# Tuning a nanobody against IMP dehydrogenase

The target was a sequence from inosine-5'-monophosphate dehydrogenase of Bacillota: MNIAFFLTPKKDVICLTPNATMRQALERMEYHRYTAVPIIDDEGRYVGTITEGDLLWMLKNTPDLNFKNTSKILLKDIPRHMDNKAVSINANIEDLISISVNQNFLPVIDDQNVFIGIIKRSDIINYCYNSMFKCLEANNT

The starting binder was a nanobody of 115 residues: QLQLVESGGGLVQAGGSMRLSCAASRNIASMQVGWHRQAPGKQRELVAKIIGELPSYADSVKGRFTISRDNTKNTVYLQMNSLKVEDTAVYYCAAQPGLSPKRYWGQGTQVTVSS

This is the structural model for those sequences.
């Protein structure tokens, strides 16, 4: 199975760069109602994902940081709580299922670490659901 | 992958001053760097940190402690002035690369403030 079938391509994904500010990330997440945003460098490479949780803990655990001065913090300087594993465009569906247990979406990269897009956990679940019901239907006939 | 080595700890009288240093094995310019401390029987707590250009301090040390770094020497400093007995703890250097969940710790240096 070619996993590109499940791909939400890069052009349809809101991304930020490492030099974007924490303020820009907060505004983008609020405007688009996103809980996480992939971080893509100037060469198109995937460098990580920043989440609302990462920003929340930054604010809570950094004295002298508040919503009025978040423009002073660049995303490249923000520590992350969890690592979002990227998958190769050449990965198989079983690899996607395994990773999706712990990730809401899977960044997809090529062999040069260039960001291609994402695969959503929901798309993987729908595929597994449909495959399971096709198998159940075959056995009943 | 990243090694952190603290130095400068020891015994000091209350009201005195002390400077801690933390040498890093590689470039720390793009990292959150800081100092934590752990007194006997207590949890490790943040003392001061730098994120990008923003230094921040726990309320208990504001005005007395100053964090700085020298990126050319890969070194983080903690200047501690007006020391109190309550500042007695093991002080740990910490560094965390941006966009990474991995935090690195030093081995710690003892600071003892006597009355």
């Amino acid at each position: 199975m070619n996993i590109a079938f499940f791909l939400t391509p890069k052009k349809d994904v809101i991304c930020l760069t490492p030099n974007a500010t924490m303020r820009q990330a907060l505004e983008r997440m609020e405007y688009h109602r996103y809980t996480a945003v992939p971080i893509i460098d100037d060469e198109g490479r995937y460098v990580g994902t920043i989440t609302e949780g990462d920003l929340l803990w930054m604010l809570k655990n950094t004295p002298d940081l508040n919503f009025k001065n978040t423009s002073k913090i660049l995303l490249k300087d923000i520590p992350r709580h969890m690592d979002n594993k990227a998958v190769s465009i050449n990965a198989n569906i079983e690899d996607l299922i395994s990773i999706s247990v712990n990730q809401n979406f899977l960044p997809v990269i090529d062999d040069q670490n260039v960001f291609i897009g994402i695969i959503k956990r929901s798309d993987i679940i729908n595929y597994c659901y449909n495959s399971m019901f096709k198998c159940l239907e075959a056995n009943n006939t | 992958q990243l090694q952190l080595v603290e130095s400068g700890g020891g015994l000091v009288q209350a009201g005195g001053s002390m400077r801690l240093s933390c040498a890093a094995s590689r470039n720390i310019a793009s990292m959150q760097v800081g100092w934590h401390r752990q007194a006997p029987g207590k949890q490790r707590e943040l003392v001061a940190k730098i994120i990008g250009e923003l230094p921040s301090y726990a309320d208990s040390v504001k005005g007395r402690f100053t964090i700085s770094r020298d990126n050319t020497k890969n070194t983080v400093y903690l200047q501690m002035n007006s020391l109190k007995v309550e500042d007695t703890a093991v002080y740990y250097c910490a560094a965390q690369p941006g966009l990474s969940p991995k935090r690195y710790w030093g081995q710690g240096t003892q600071v003892t403030v006597s009355s």

Residues are numbered sequentially along each chain, without an antibody numbering scheme. Every structure and outcome here is a computed prediction, and none was tested by experiment.

The site lay mainly between M58 and D83 of the target, a stretch of loops and helices. In the starting model, the nanobody's CDR2 loop and nearby framework covered target residues N61 to L65 and reached M58, I73 and D77. Its CDR3 loop ran alongside target residues K76 to D83, pairing backbone to backbone with I78 and R80.

Each variant was built on the baseline, meaning the best design up to that point, and compared with it.

## The CDR2 and CDR3 contact surfaces

The first variant combined I51L and L99Y. The binder's I51 rested against target M58, T62, I73 and D77. Its L99 nestled among target I39, I50, L75 and K76, and its backbone hydrogen-bonded to I78 and R80. In this variant, predicted recognition of the target was far poorer, and the starting design remained the baseline. The binder could not be placed reliably, so there were no new contacts to read. Leucine branches differently from isoleucine, and tyrosine is larger and more polar than leucine, so either change could have spoiled the fit.

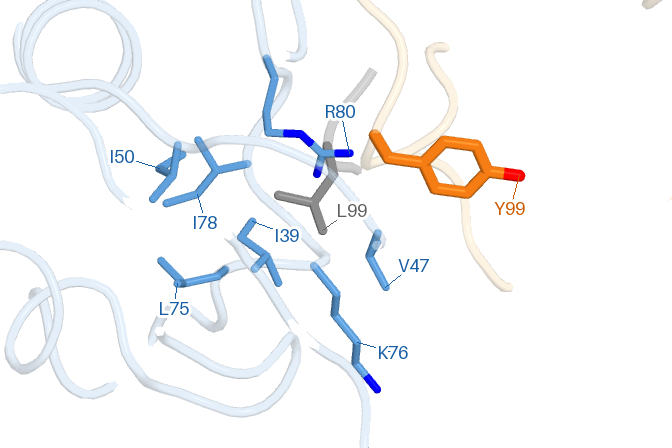
L99Y among target residues including I39, I50, L75 and K76, with the old side chain in gray, the new one in orange and the target's residues in blue. Here and below, any dashes link polar atoms that lie close in one sampled model; the discussion ignores those that don't recur across predictions.

Q96W and P101Q both fell in CDR3, where Q96 lay against target P79 and P101 against M82 and D83. With these changes, the binder was predicted to bind much less tightly, and neither was kept. No trustworthy complex emerged. Tryptophan may have been too bulky beside P79, or losing proline may have loosened the loop.

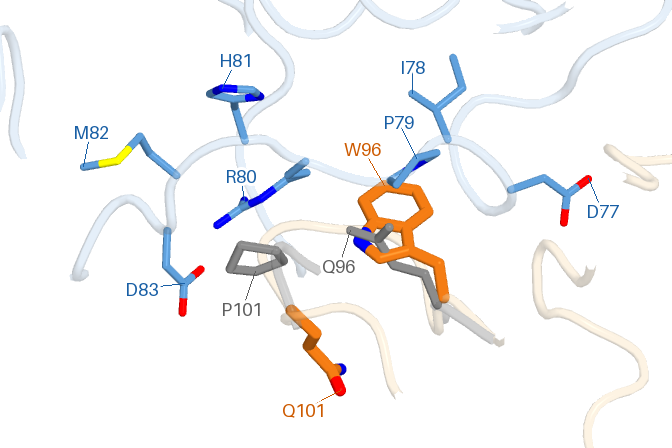
P101Q and Q96W laid onto the baseline's pose, beside target residues D77 to D83.

Next came A58L with G98F. The binder's A58 only grazed target P63, while G98 brushed K76, D77 and I78. Once both changes were made, the binder was expected to grip far more loosely than the baseline, which stood. Its position on the target was uncertain. A small residue with little contact may have little space around it, so either larger side chain could have caused crowding.

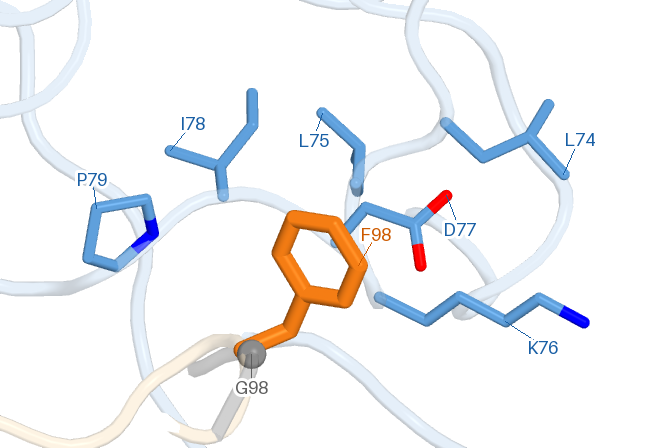
G98F laid onto the baseline's pose, beside target residues L74 to P79.

L54N and S56L altered CDR2. L54 had leaned on target L65 and I73, and S56 had sat against T62, P63 and D64, with a hydrogen bond to the P63 backbone. Modelled binding after these changes deteriorated sharply, and they were dropped. There was no dependable pose to inspect. Asparagine plausibly suited the hydrophobic patch less well, and a leucine side chain cannot make serine's hydrogen bond, but the two effects could not be separated.

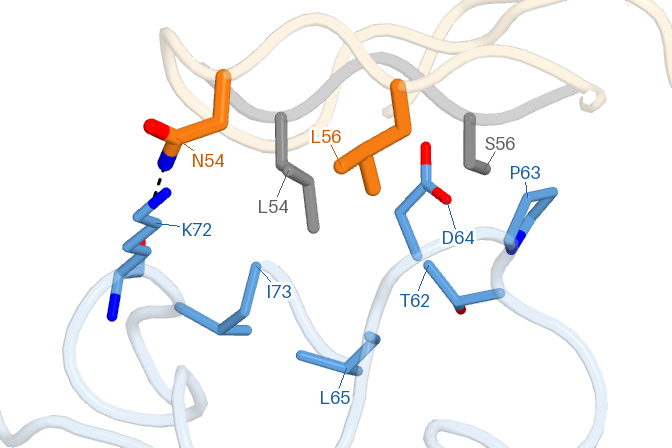
S56L and L54N with target residues T62 to L65, K72 and I73.

## Around the target's P79 and D64

Q32E changed a single CDR1 residue, a glutamine that touched target P79. Under Q32E, predicted affinity went up, and this variant became the baseline. The glutamate touched the same proline, so the contacts did not explain the gain. A negative charge may have suited a part of the target that includes K76 and R80, although E32 formed no salt bridge.

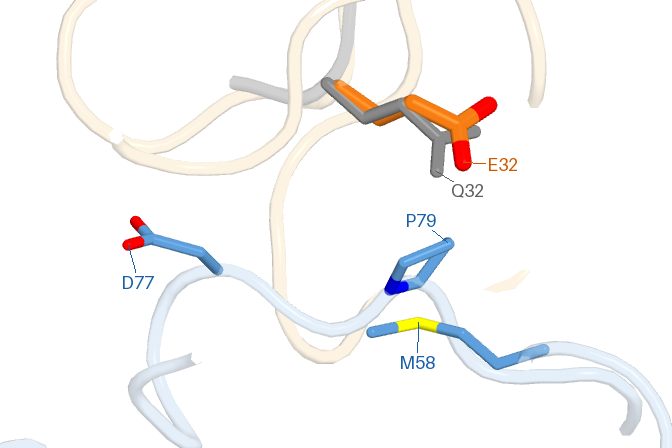
Q32E with target residues M58, D77 and P79.

S56D replaced a serine that, in the new baseline, rested against target D64. In the S56D variant, computed recognition was much poorer, and serine stayed. The model gave no reliable arrangement for the pair. Repulsion between the new aspartate and D64 was a likely contributor, and the position may also have had little room for anything larger than serine.

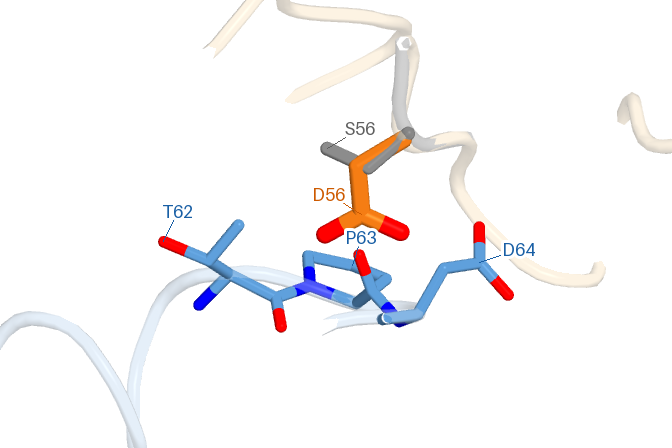
S56D laid onto the baseline's pose, beside target residues T62, P63 and D64.

## Facing the target's K76 to R80 stretch

I51R was paired with G98L. In the baseline, I51 contacted target M58, I73 and D77, and G98 skimmed K76 to P79. With this pair, the binder appeared in the prediction to bind less tightly, so the baseline was unchanged.

The nanobody also sat differently on the target. R51 lay against target T8 and hydrogen-bonded to it, and formed a salt bridge with D123, but came close to the like charge of K120. L98 met T8, V13, Y34 and K120. The move suggested that the original site could not accommodate one or both side chains, and it showed that attractive new contacts need not add up to a better design.

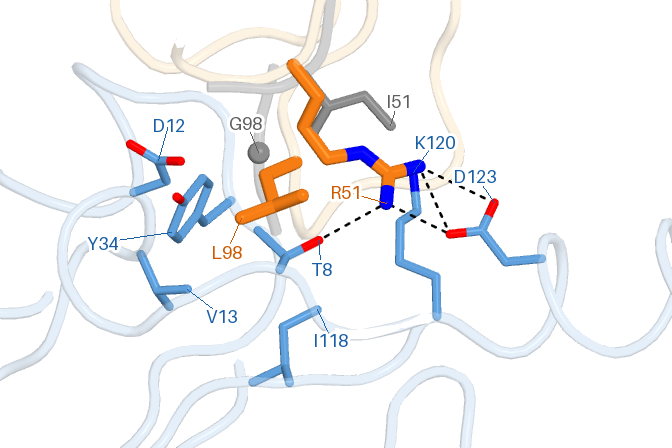
I51R and G98L with the old binder laid onto the new pose, near target residues including T8, V13, Y34, K120 and D123.

Another variant joined I51L to G52R. I51 had the same partners as before, and its neighbour G52 made only glancing contact with target D77. Once these changes were made, the predicted grip was far looser than the baseline's, and both were discarded. No clear binding mode was found. I51L had now appeared in two poor variants, though never alone, and replacing a flexible glycine with a long, charged arginine could have been enough by itself.

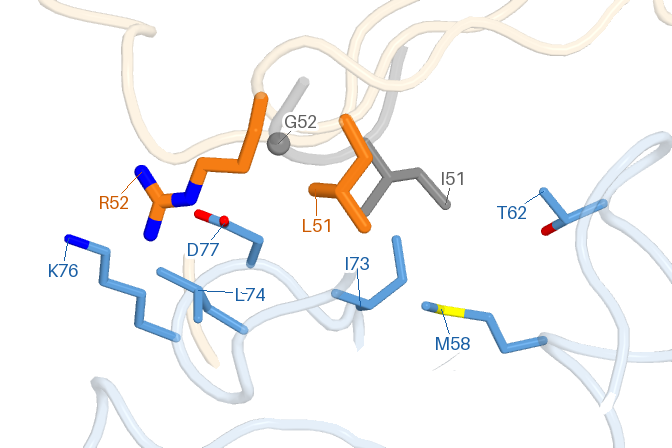
I51L and G52R laid onto the baseline's pose, near target residues including M58, T62, I73 and D77.

S30N and S100G replaced two serines. S30, in CDR1, lightly touched target K76 and D77, while S100 shared a backbone hydrogen bond with R80. Predicted binding after these changes deteriorated, and the baseline held.

N30 settled against K76, and G100 kept the bond to R80, which needs no side chain. Elsewhere, the binder's I51 gained contact with target T62, and L99 lost contact with I50. Glycine may have made CDR3 too flexible, but the loss could not be assigned to either change.

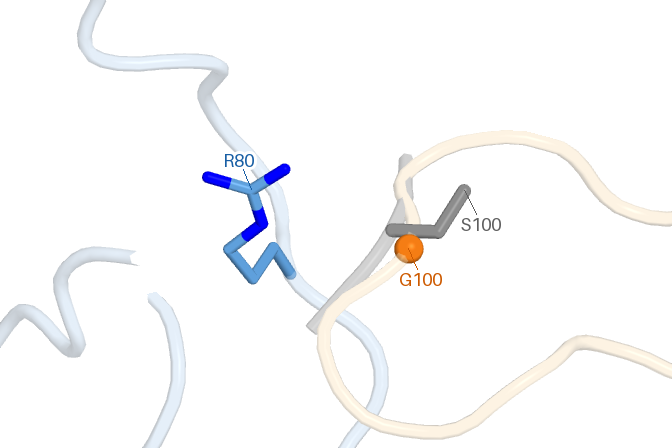
S100G with target residue R80.

G98D was tested alone, at the glycine that skimmed target K76, D77, I78 and P79. Under G98D, computed affinity went down steeply, and the change was rejected. The binder had no well-defined position. Aspartate would have added both bulk and a negative charge near target D77, and either could have been responsible.

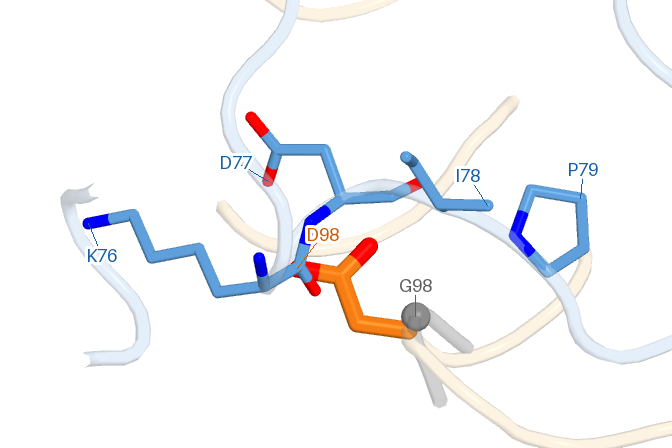
G98D laid onto the baseline's pose, beside target residues K76 to P79.

G98V put an uncharged, branched side chain in the same place, beside the same target stretch. In the G98V variant, predicted recognition was also far poorer, and glycine stayed. Again the complex was unresolved. Since valine and aspartate both fared badly, charge alone was an unlikely explanation. More probably, the loop needed glycine's small size or backbone freedom to lie close to the target.

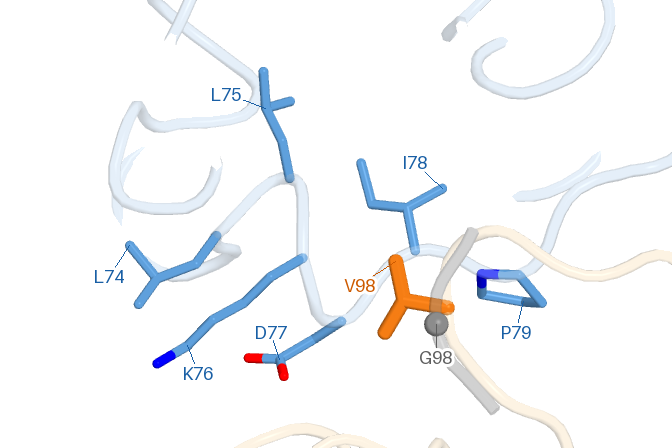
G98V laid onto the baseline's pose, beside target residues L74 to P79.

I51Y came with P97I. I51 sat against target M58, I73 and D77, and P97 just reached P79. With these changes, the binder was modelled as binding much less tightly, and neither was carried forward. No credible placement emerged. The tyrosine ring may have overfilled the space that isoleucine occupied, or CDR3 may have depended on proline for its shape.

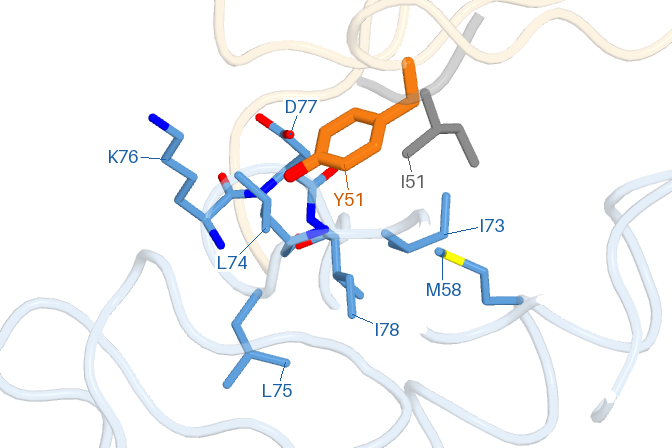
I51Y laid onto the baseline's pose, near target residues M58 and I73 to I78.

## The CDR1 edge and the CDR2 loop

S30H and P55L changed two residues at the margin of the interface. S30 brushed target K76 and D77, and P55 brushed D64. Once they were made, the binder was expected to grip more tightly than the baseline, and both joined Q32E in a new baseline.

H30 lay against K76 and hydrogen-bonded to D77, while L55 still hardly reached D64. CDR2 also adjusted: E53 gained a backbone hydrogen bond with target K72, L54 traded contact with I73 for D64, and S56 no longer pressed on D64. Histidine's longer reach offered the most direct explanation, but removing proline may have let CDR2 settle differently, and neither change was tested alone.

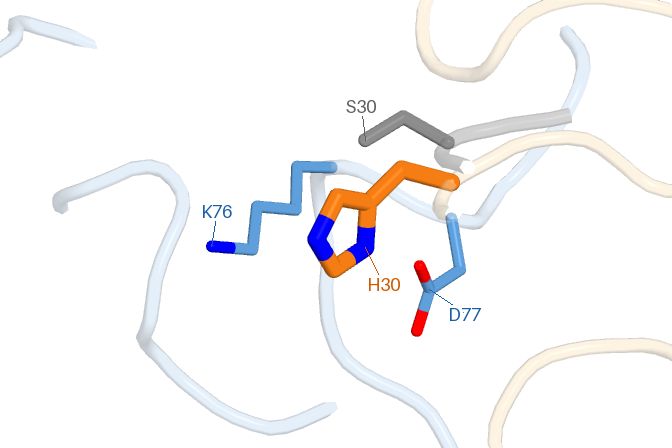
S30H with target residues K76 and D77.

S56W replaced a serine that now hydrogen-bonded to the backbone of target P63. Computed binding after S56W deteriorated greatly, and serine was retained. Tryptophan rested on P63 without that bond. The binder's L46 lost its contact with P63, and K49 lost both its packing and its hydrogen bond with T62. New contacts from I51 to target P79 and from L54 to T62 evidently did not compensate. Together with the leucine and aspartate variants, this suggested that position 56 needed a small, neutral hydrogen-bond donor.

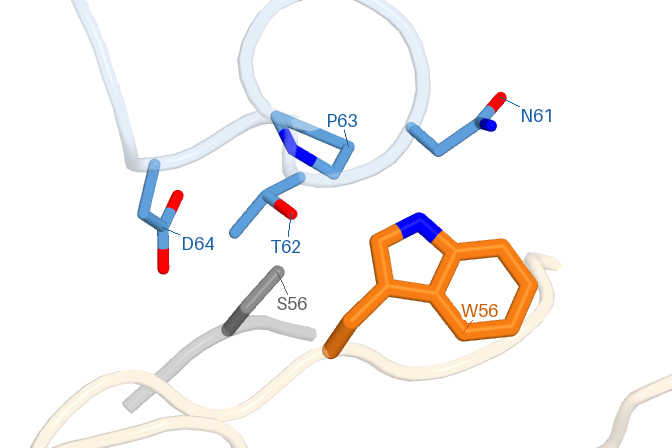
S56W with target residues N61 to D64.

## CDR3 and its CDR2 neighbours

G52I and G98D gave side chains to two glycines. G52 had grazed target K72 and D77, and G98 had grazed K76 to P79. Under this pair, predicted affinity fell a long way, and the baseline stayed. The binding geometry could not be trusted. G98D had been damaging alone and could account for the result, so little could be concluded about G52I.

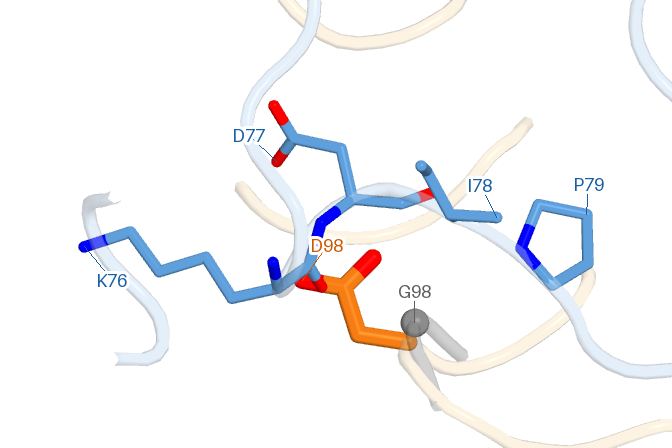
G98D laid onto the baseline's pose, next to target residues K76, D77, I78 and P79.

Q96I and L99G both lay in CDR3. Q96 touched target P79 and hydrogen-bonded to the R80 backbone. L99 sat among target I39, V47, I50, L75 and K76, with a backbone hydrogen bond to I78. In this variant, predicted recognition was better, and it became the baseline.

I96 rested on P79, a reasonable match between nonpolar surfaces. G99 gave up the leucine's packing but kept the bond to I78. The binder's E53 gained packing with target K72, L54 regained I73, P101 gained H81 and lost D83, and E32 left P79. The contacts did not fully explain a gain after so much packing was removed. Perhaps the backbone pairing mattered more than the leucine, or perhaps I96 outweighed a cost at position 99.

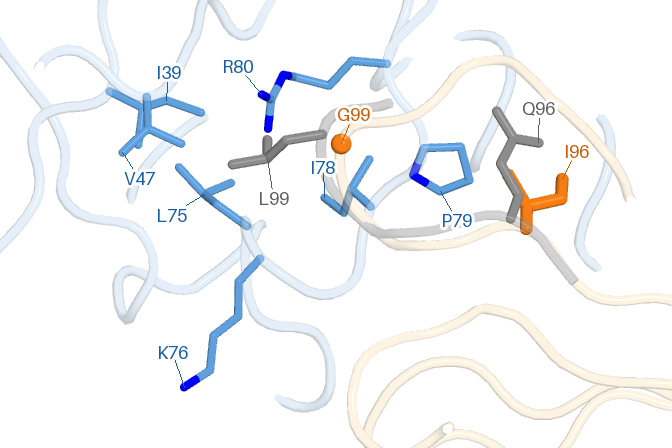
L99G and Q96I with target residues including I39, V47, L75, I78, P79 and R80.

K49Y was combined with G98V. The binder's K49 lay against target T62 and hydrogen-bonded to it and to the N61 backbone, while G98 still skimmed K76 to P79. With these changes, the binder was predicted to bind far less tightly, and neither was kept. No reliable complex was obtained. Tyrosine would probably have disrupted the lysine's hydrogen bonds, but G98V had already been costly alone, leaving the effect of K49Y uncertain.

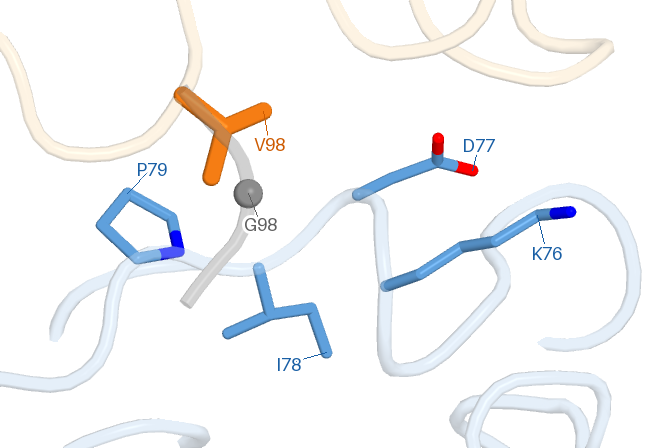
G98V with target residues K76 to P79.

## The whole interface

The best design carried S30H, Q32E, P55L, Q96I and L99G. It ranked far above the starting design in predicted binding, and its interface was modelled with confidence.

Its sequence was: QLQLVESGGGLVQAGGSMRLSCAASRNIAHMEVGWHRQAPGKQRELVAKIIGELLSYADSVKGRFTISRDNTKNTVYLQMNSLKVEDTAVYYCAAIPGGSPKRYWGQGTQVTVSS

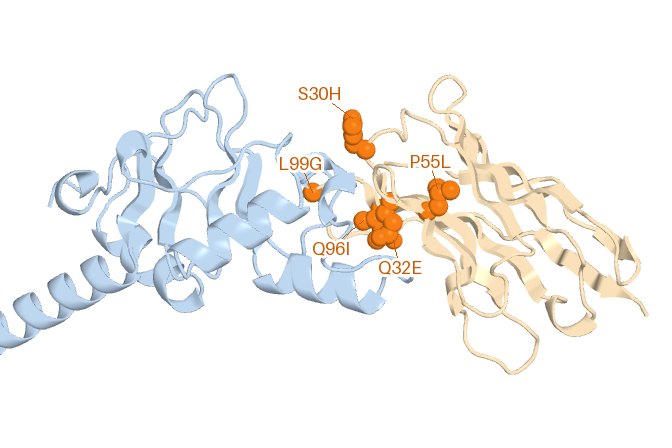
The whole final complex, with the target in pale blue, the binder in pale orange and the side chains that differ from the start as orange spheres.

The predictions favored a binder that held two parts of this target. On one side, CDR2 supplied aliphatic side chains, with I51 against target M58, T62 and I73, and L54 against a patch including L65 and I73. Polar contacts surrounded them: K49 bonded to target N61 and T62, S56 to the P63 backbone, and the backbones of E53 and Y57 to K72 and D64, respectively. From the framework, L46 touched target P63 and K62 formed a salt bridge with D64, though neither was varied.

On the other side, the predictions favored a CDR3 lying backbone to backbone with target I78 and R80 through positions 99 and 100. Glycine was preferred at 98, and a large side chain at 99 was dispensable, at least alongside I96. The nonpolar I96 and P101 flanked this segment, resting on target P79 and H81. In CDR1, glutamate at 32 was the only gain isolated by a single change, while histidine at 30, reaching target K76 and D77, was favored together with L55.

The clearest things to avoid were a side chain at binder position 98 and a larger or acidic one at 56. Variants that replaced K49, I51, G52, L54, A58, P97, S100 or P101 also ranked lower, but each carried a second change, so those warnings were less certain. Overall, the predictions favored keeping residues small where the two backbones came close, with moderately sized hydrophobic side chains and hydrogen-bonding groups around them.